Biochemist: The target is annotated as an amino acid transporter, and this sequence may be just one domain of it: MTPSTPTLATRWEPLPPRVVAELLGPSSARWWLSGGVALDHWLGTNTREHDNIDVSTTIADLPQVVQDLPAPFSAWAPSGDGVVPWAEADMDADLQPIRIHDDATGAWVMQVDVEDGTDSLWVYRRDPRLQLPWDRAVIDVDGIPTGAPEVQLVWKALRPRPEDDADKDAVLPELSNEARAWWEHAILTIHPHSSWSIHVRTPFAPGKASWNRTRR

The starting design is a 65-residue minibinder: MATLEDFLDLFPEIIGDFVYELEHNAEEADDDEDDEEELEVLIENWMKAISRFLEDGANYFKENA

Predicted complex (target, then binder):
């Protein structure tokens, strides 16, 4: 028995994006950096501390992502109030988030989230009305497949935490006009009751062009 | 050019959204201490967002008075 069998309380030592890309880059599975680390990677700077690192995949690709993990990394699925090894997971259950353990150090190093999509489209799992072609939803940033920043900000709008607000404030000024318009439409359509809808609807913030044209 | 009428139309909608989110999240809370802390974070987030909206409005009308 190893003393490093993980639990939900096991410490995090998140991998840097370069190491994630080394581990997953050879895979034929679709995967991409997501969450707050993906936003920092896109911005080209570390805007804050991150407790973990998120990688996303689809339900169809999840088994391949797990299979492609080299020793000493192992995958663990949620089970009740804890985790079980991927091999013991109930395939009929909701298998996310999958956590990746470094069996040599005894730490969690990466989280794998499951998103939806077809062969041609990324599909927002919370509301399938929101879709993008894969090449808009997942972009190349310095050789690493990275979730588009406006997509990450849709996920974070659901119940924003203080770190999510910081991410929004750092990312929104750097978005292209097209990406920002897409995000504003997504917020008003999919998350109209998010506190972030205030940002979209207000014409009063510094730098707003006129009456908020996306408020309709 | 935004007007006072725009502000007066928008503010009640913002308050309504806050109330909706409080009611939705209160109904989903299972009385776990962690869920109560998440509700407190939600309230703090909304208070900050509403305060920013009010501050932006005040500054806007002062600047364009």
């Amino acid at each position: 028995m190893t003393p490093s069998t993980p639990t939900l309380a096991t410490r995090w030592e998140p991998l840097p994006p370069r190491v994630v890309a080394e581990l997953l880059g050879p895979s034929s599975a679709r995967w991409w950096l997501s969450g707050g680390v993906a936003l920092d990677h896109w911005l080209g700077t570390n805007t804050r501390e991150h407790d973990n690192i998120d990688v996303s995949t689809t339900i169809a690709d999840l088994p391949q992502v797990v299979q492609d993990l080299p020793a000493p990394f192992s995958a663990w699925a949620p089970s009740g109030d804890g985790v079980v090894p991927w091999a013991e997971a109930d395939m009929d259950a909701d298998l996310q988030p999958i956590r990746i353990h470094d069996d040599a150090t005894g730490a969690w190093v990466m989280q794998v989230d499951v998103e939806d999509g077809t062969d041609s489209l990324w599909v927002y799992r919370r509301d399938p009305r929101l879709q993008l072609p894969w090449d808009r939803a997942v972009i190349d940033v310095d050789g690493i497949p990275t979730g588009a920043p406006e997509v990450q900000l849709v996920w974070k709008a659901l119940r924003p935490r203080p770190e999510d607000d910081a991410d929004k404030d750092a990312v929104l000024p750097e978005l292209s006009n097209e990406a920002r318009a897409w995000w504003e439409h997504a917020i008003l359509t999919i998350h109209p009751h998010s506190s972030w809808s205030i940002h979209v609807r207000t014409p009063f913030a510094p730098g707003k062009a006129s009456w908020n044209r996306t408020r309709r | 050019m935004a007007t006072l009428e725009d502000f007066l139309d928008l503010f009640p909608e913002i308050i309504g959204d806050f109330v909706y989110e409080l009611e939705h999240n209160a109904e989903e809370a299972d009385d776990d201490e962690d869920d109560e802390e998440e509700l407190e974070v939600l309230i703090e987030n909304w208070m900050k967002a509403i305060s920013r909206f009010l501050e932006d409005g005040a500054n806007y009308f002062k600047e364009n008075a």

Where does it sit on the target?

Structural biologist: Its two helices lie against a patch of helices and loops, mainly target residues 159 to 165 and 192 to 206. Every structure and binding outcome here is computed, not measured.

Biochemist: The first trial changes binder H to E at position 24. What happens?

Structural biologist: Predicted binding is stronger, so this variant becomes the parent sequence, the one that further mutations are made in and compared with. Neither residue at this first-helix position keeps contact with the target, so contacts don't explain the gain.

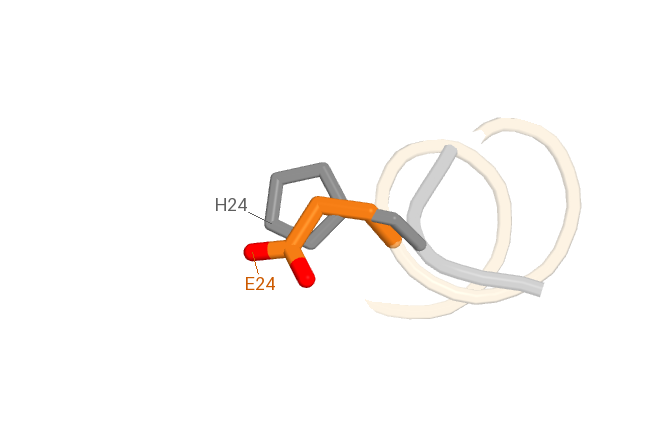
H to E at position 24, with the old side chain gray and the new one orange; target residues, blue in close-ups, are too distant to appear. Each close-up shows one of several predicted models, with close polar atoms joined by dashes; the text follows the consensus of the predictions, so the two can differ.

Biochemist: And M to L at position 47?

Structural biologist: It is predicted to be tolerated, with about the same result, and the parent sequence keeps M47. Both are hydrophobic, and neither steadily touches the target from this spot on the second helix.

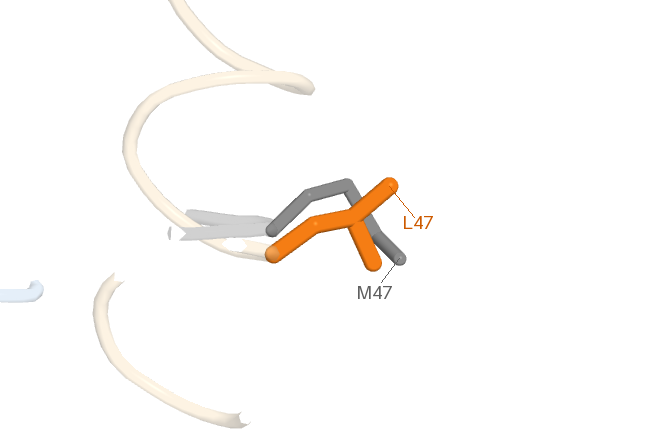
M to L at position 47, with no target residue near enough to draw.

Biochemist: What about Y to S at position 20 together with F to Y at position 53?

Structural biologist: That variant is a far poorer predicted binder. In the parent sequence, Y20 rests against target H193, and F53 against target I198, T202 and F204. Serine removes a ring, while tyrosine adds a hydroxyl to a largely nonpolar patch. Either could be costly, but the variant can't be placed reliably, so its contacts are unknown.

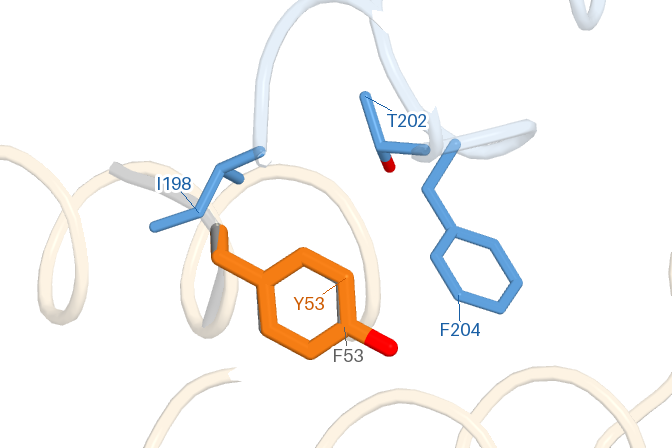
F to Y at position 53, overlaid on the parent sequence's pose, with target I198, T202 and F204.

Biochemist: How does D to M at position 56 fare?

Structural biologist: It is predicted to destabilize the complex severely. D56, on the second helix, lies against target F204 and A205, whereas with methionine the binder's placement is uncertain. Those neighbors are nonpolar, but perhaps a longer side chain doesn't fit beside them.

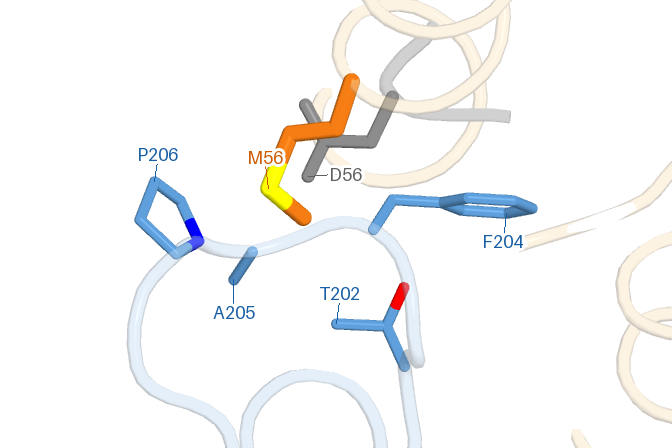
D to M at position 56, with target T202, F204, A205 and P206.

Biochemist: What does L to K at position 10 do?

Structural biologist: Predicted binding is much weaker. L10, on the first helix, leans on target R201, and the lysine variant has no dependable binding arrangement. Leucine can cover the hydrocarbon part of an arginine, while lysine would probably bring like charges together.

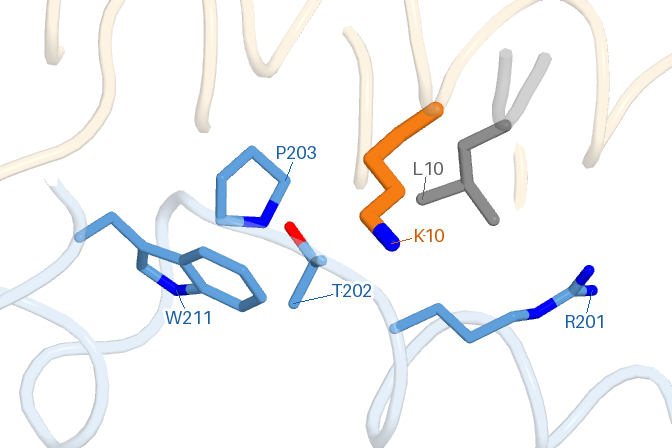
L to K at position 10, with target R201, T202, P203 and W211.

Biochemist: And L to Y at position 10?

Structural biologist: This too is predicted to be very damaging. The modelled complex, with leucine against target R201, gives way to an uncertain one. Tyrosine is uncharged, so repulsion can't explain both results; the position may need a compact, nonpolar side chain.

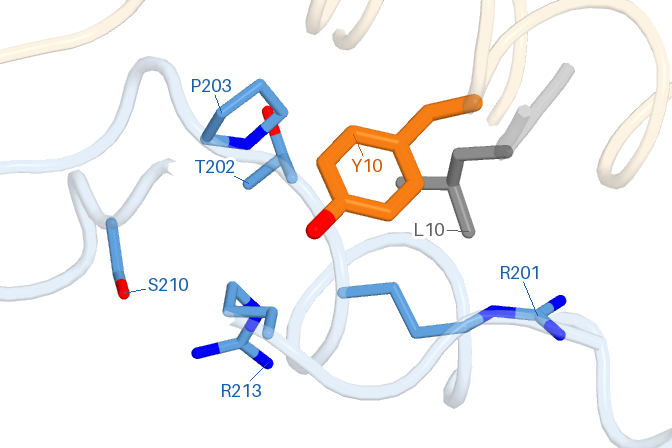
L to Y at position 10, with target R201, T202, P203, S210 and R213.

Biochemist: Suppose T to Y at position 3 accompanies L to Y at position 10?

Structural biologist: The pair is predicted to weaken binding greatly. T3, in the binder's opening loop, only grazes target F204, and neither tyrosine can be located with confidence. Replacing the leucine beside target R201 may be enough to explain this, leaving the role of position 3 open.

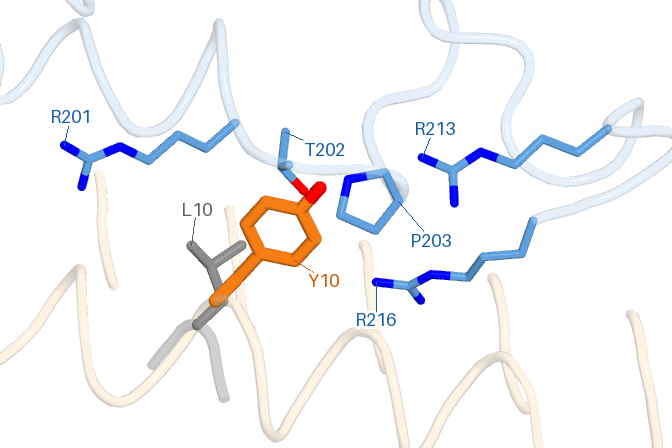
L to Y at position 10 in the double mutant, with target R201, T202, P203, R213 and R216.

Biochemist: What comes of I to L at position 15 with R to E at position 52?

Structural biologist: This is a better predicted binder, and both mutations join the parent sequence. The positions lie on the first and second helices respectively, without lasting target contact before or after. Helix stability or overall charge might matter, but neither mutation can be credited individually.

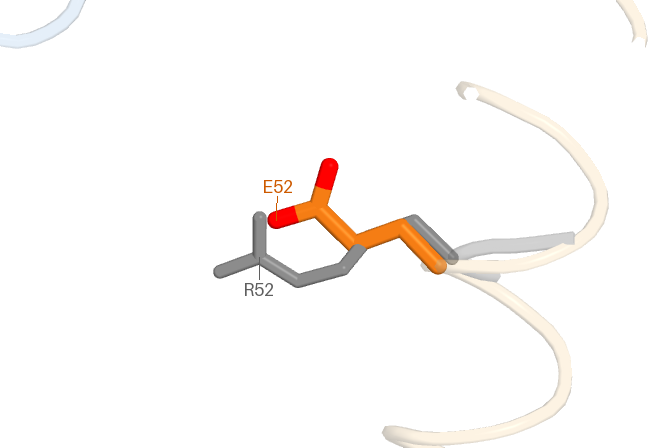
R to E at position 52, with no target residue close enough to show.

Biochemist: How does L to Y at position 10 behave in this new parent sequence?

Structural biologist: Again, predicted binding is far weaker. Leucine still meets target R201, while the tyrosine variant has no trustworthy placement, so the preference survives the changes elsewhere.

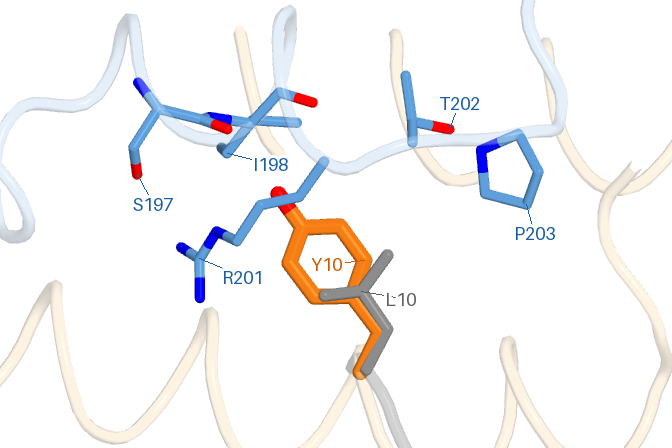
L to Y at position 10, overlaid on the parent sequence's pose, with target S197, I198, R201, T202 and P203.

Biochemist: What about W to S at position 46?

Structural biologist: It is predicted to be highly damaging. From the second helix, W46 spreads over target S194, S195 and I198. How the serine variant would sit is unclear, but so small a side chain probably can't cover that surface.

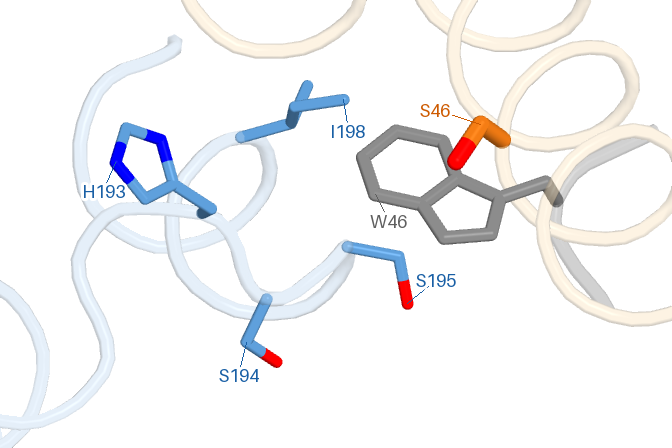
W to S at position 46, with target H193, S194, S195 and I198.

Biochemist: And E to L at position 21?

Structural biologist: That makes a much poorer predicted binder. Both side chains touch target H193 from the first helix, so the contacts offer no clear reason. Glutamate's negative charge may suit the neighborhood of target R159.

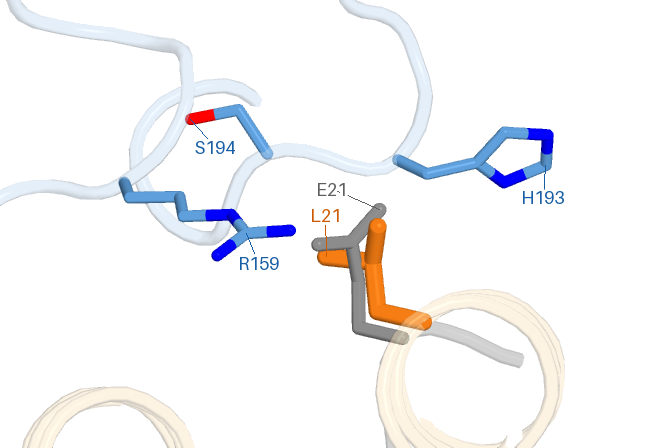
E to L at position 21, with target R159, H193 and S194.

Biochemist: The next trial pairs F to L at position 7 with Y to T at position 20. What is the result?

Structural biologist: Together they are predicted to destabilize the complex greatly. L7, on the first helix, still reaches target F204, though without phenylalanine's ring. T20 loses the steady contact with target H193, and binder N45 loses its hydrogen bond to target D165. Smaller side chains may loosen the fit, but their effects can't be separated.

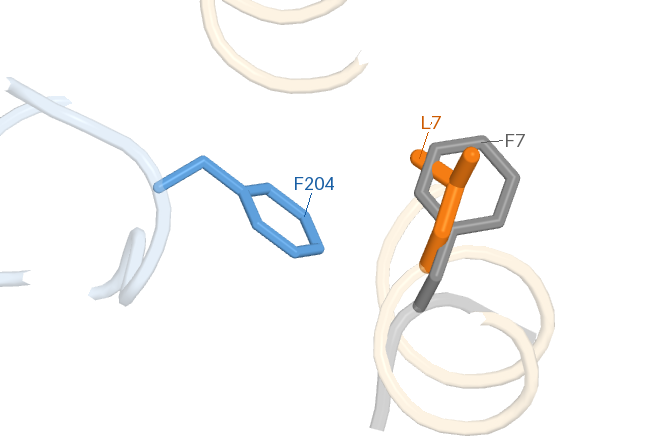
F to L at position 7, with target F204.

Biochemist: What does N to F at position 25 do?

Structural biologist: It is predicted to strengthen binding, and it enters the parent sequence. N25, on the first helix, only brushes target R159, whereas F25 lies against it. Binder L10 also gains contact with target T202. Aromatic rings pair well with arginine's flat, charged end, which may explain the improvement.

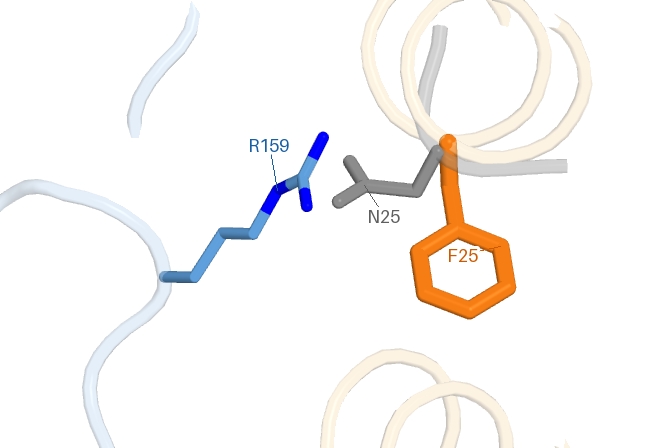
N to F at position 25, with target R159.

Biochemist: How about Y to T at position 20 with N to F at position 45?

Structural biologist: Predicted binding is far weaker. N45, on the second helix, hydrogen-bonds to target D165, S195 and the backbone of P160. F45 touches these and target R161, P162 and W196, but without those bonds, and binder V41 loses contact with target R161. T20 still meets target H193. Covering polar groups without bonding to them is plausibly costly, although the mutation at position 20 may also contribute.

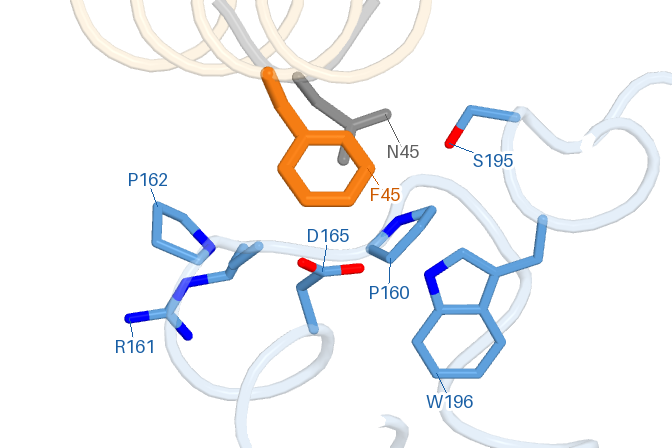
N to F at position 45, with target P160, R161, P162, D165, S195 and W196.

Biochemist: And D to W at position 6 with L to Q at position 10?

Structural biologist: The combination is predicted to weaken binding sharply. D6, on the first helix, hardly reaches target F204, while W6 lies along target R201, T202 and P203 and hydrogen-bonds to the R201 backbone. Q10 trades leucine's packing against target R201 and T202 for a hydrogen bond to R201. Binder D17 gains a hydrogen bond to target S197, and binder N45 settles against target P160.

However, salt bridges from binder E13 to target R201 and binder K48 to target D165 disappear. Binder D56 also leaves target F204, and binder E52 approaches the like-charged target D169. These costs apparently outweigh the new contacts, though neither mutation is assessed alone.

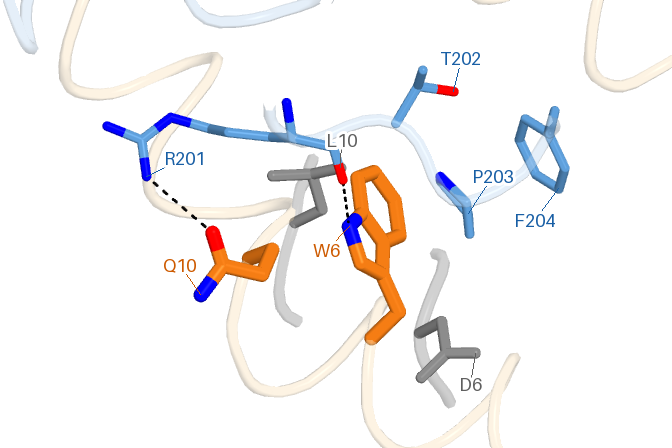
D to W at position 6 and L to Q at position 10, with target R201, T202, P203 and F204.

Biochemist: Which design comes out best overall?

Structural biologist: The one carrying H to E at position 24, I to L at position 15, R to E at position 52 and N to F at position 25. It is a far better predicted binder than the start, with a confidently modelled interface. Its sequence is: MATLEDFLDLFPEILGDFVYELEEFAEEADDDEDDEEELEVLIENWMKAISEFLEDGANYFKENA

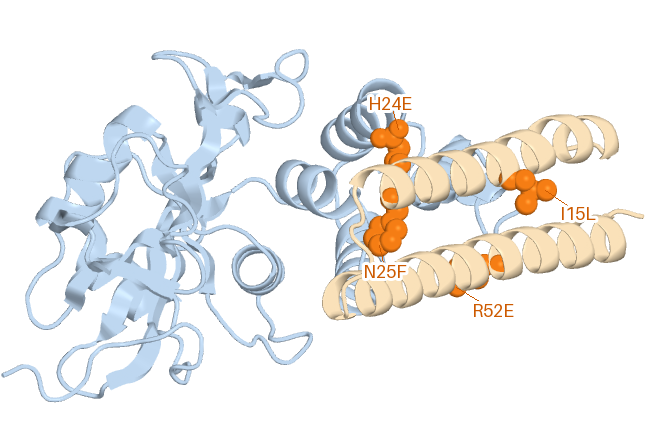
The final complex, with the target pale blue, the binder pale orange and side chains that differ from the start as orange spheres.

Biochemist: So what does this target want from a binder?

Structural biologist: The predictions favor compact, nonpolar L10 against target R201, broad W46 over target S194 and S195, and aromatic F25 on target R159. They also prefer acidic E21 and D56 to the hydrophobic replacements tried. Single mutations support all of these, as well as E24 away from the interface, while L15 and E52 are supported only as a pair.

More tentatively, since the evidence comes from paired mutations, they favor binder rings at positions 7 and 53 against target F204, another at position 20 against target H193, and hydrogen-bonding N45 beside target D165 and S195. The modelled interface also has salt bridges from binder E13 and D17 to target R201, binder E28 to target R159, and binder K48 to target D165, though no trial mutates those residues.

The predictions argue against charged or bulky aromatic side chains at position 10, shrinking W46, and adding contact area at the expense of existing hydrogen bonds and salt bridges.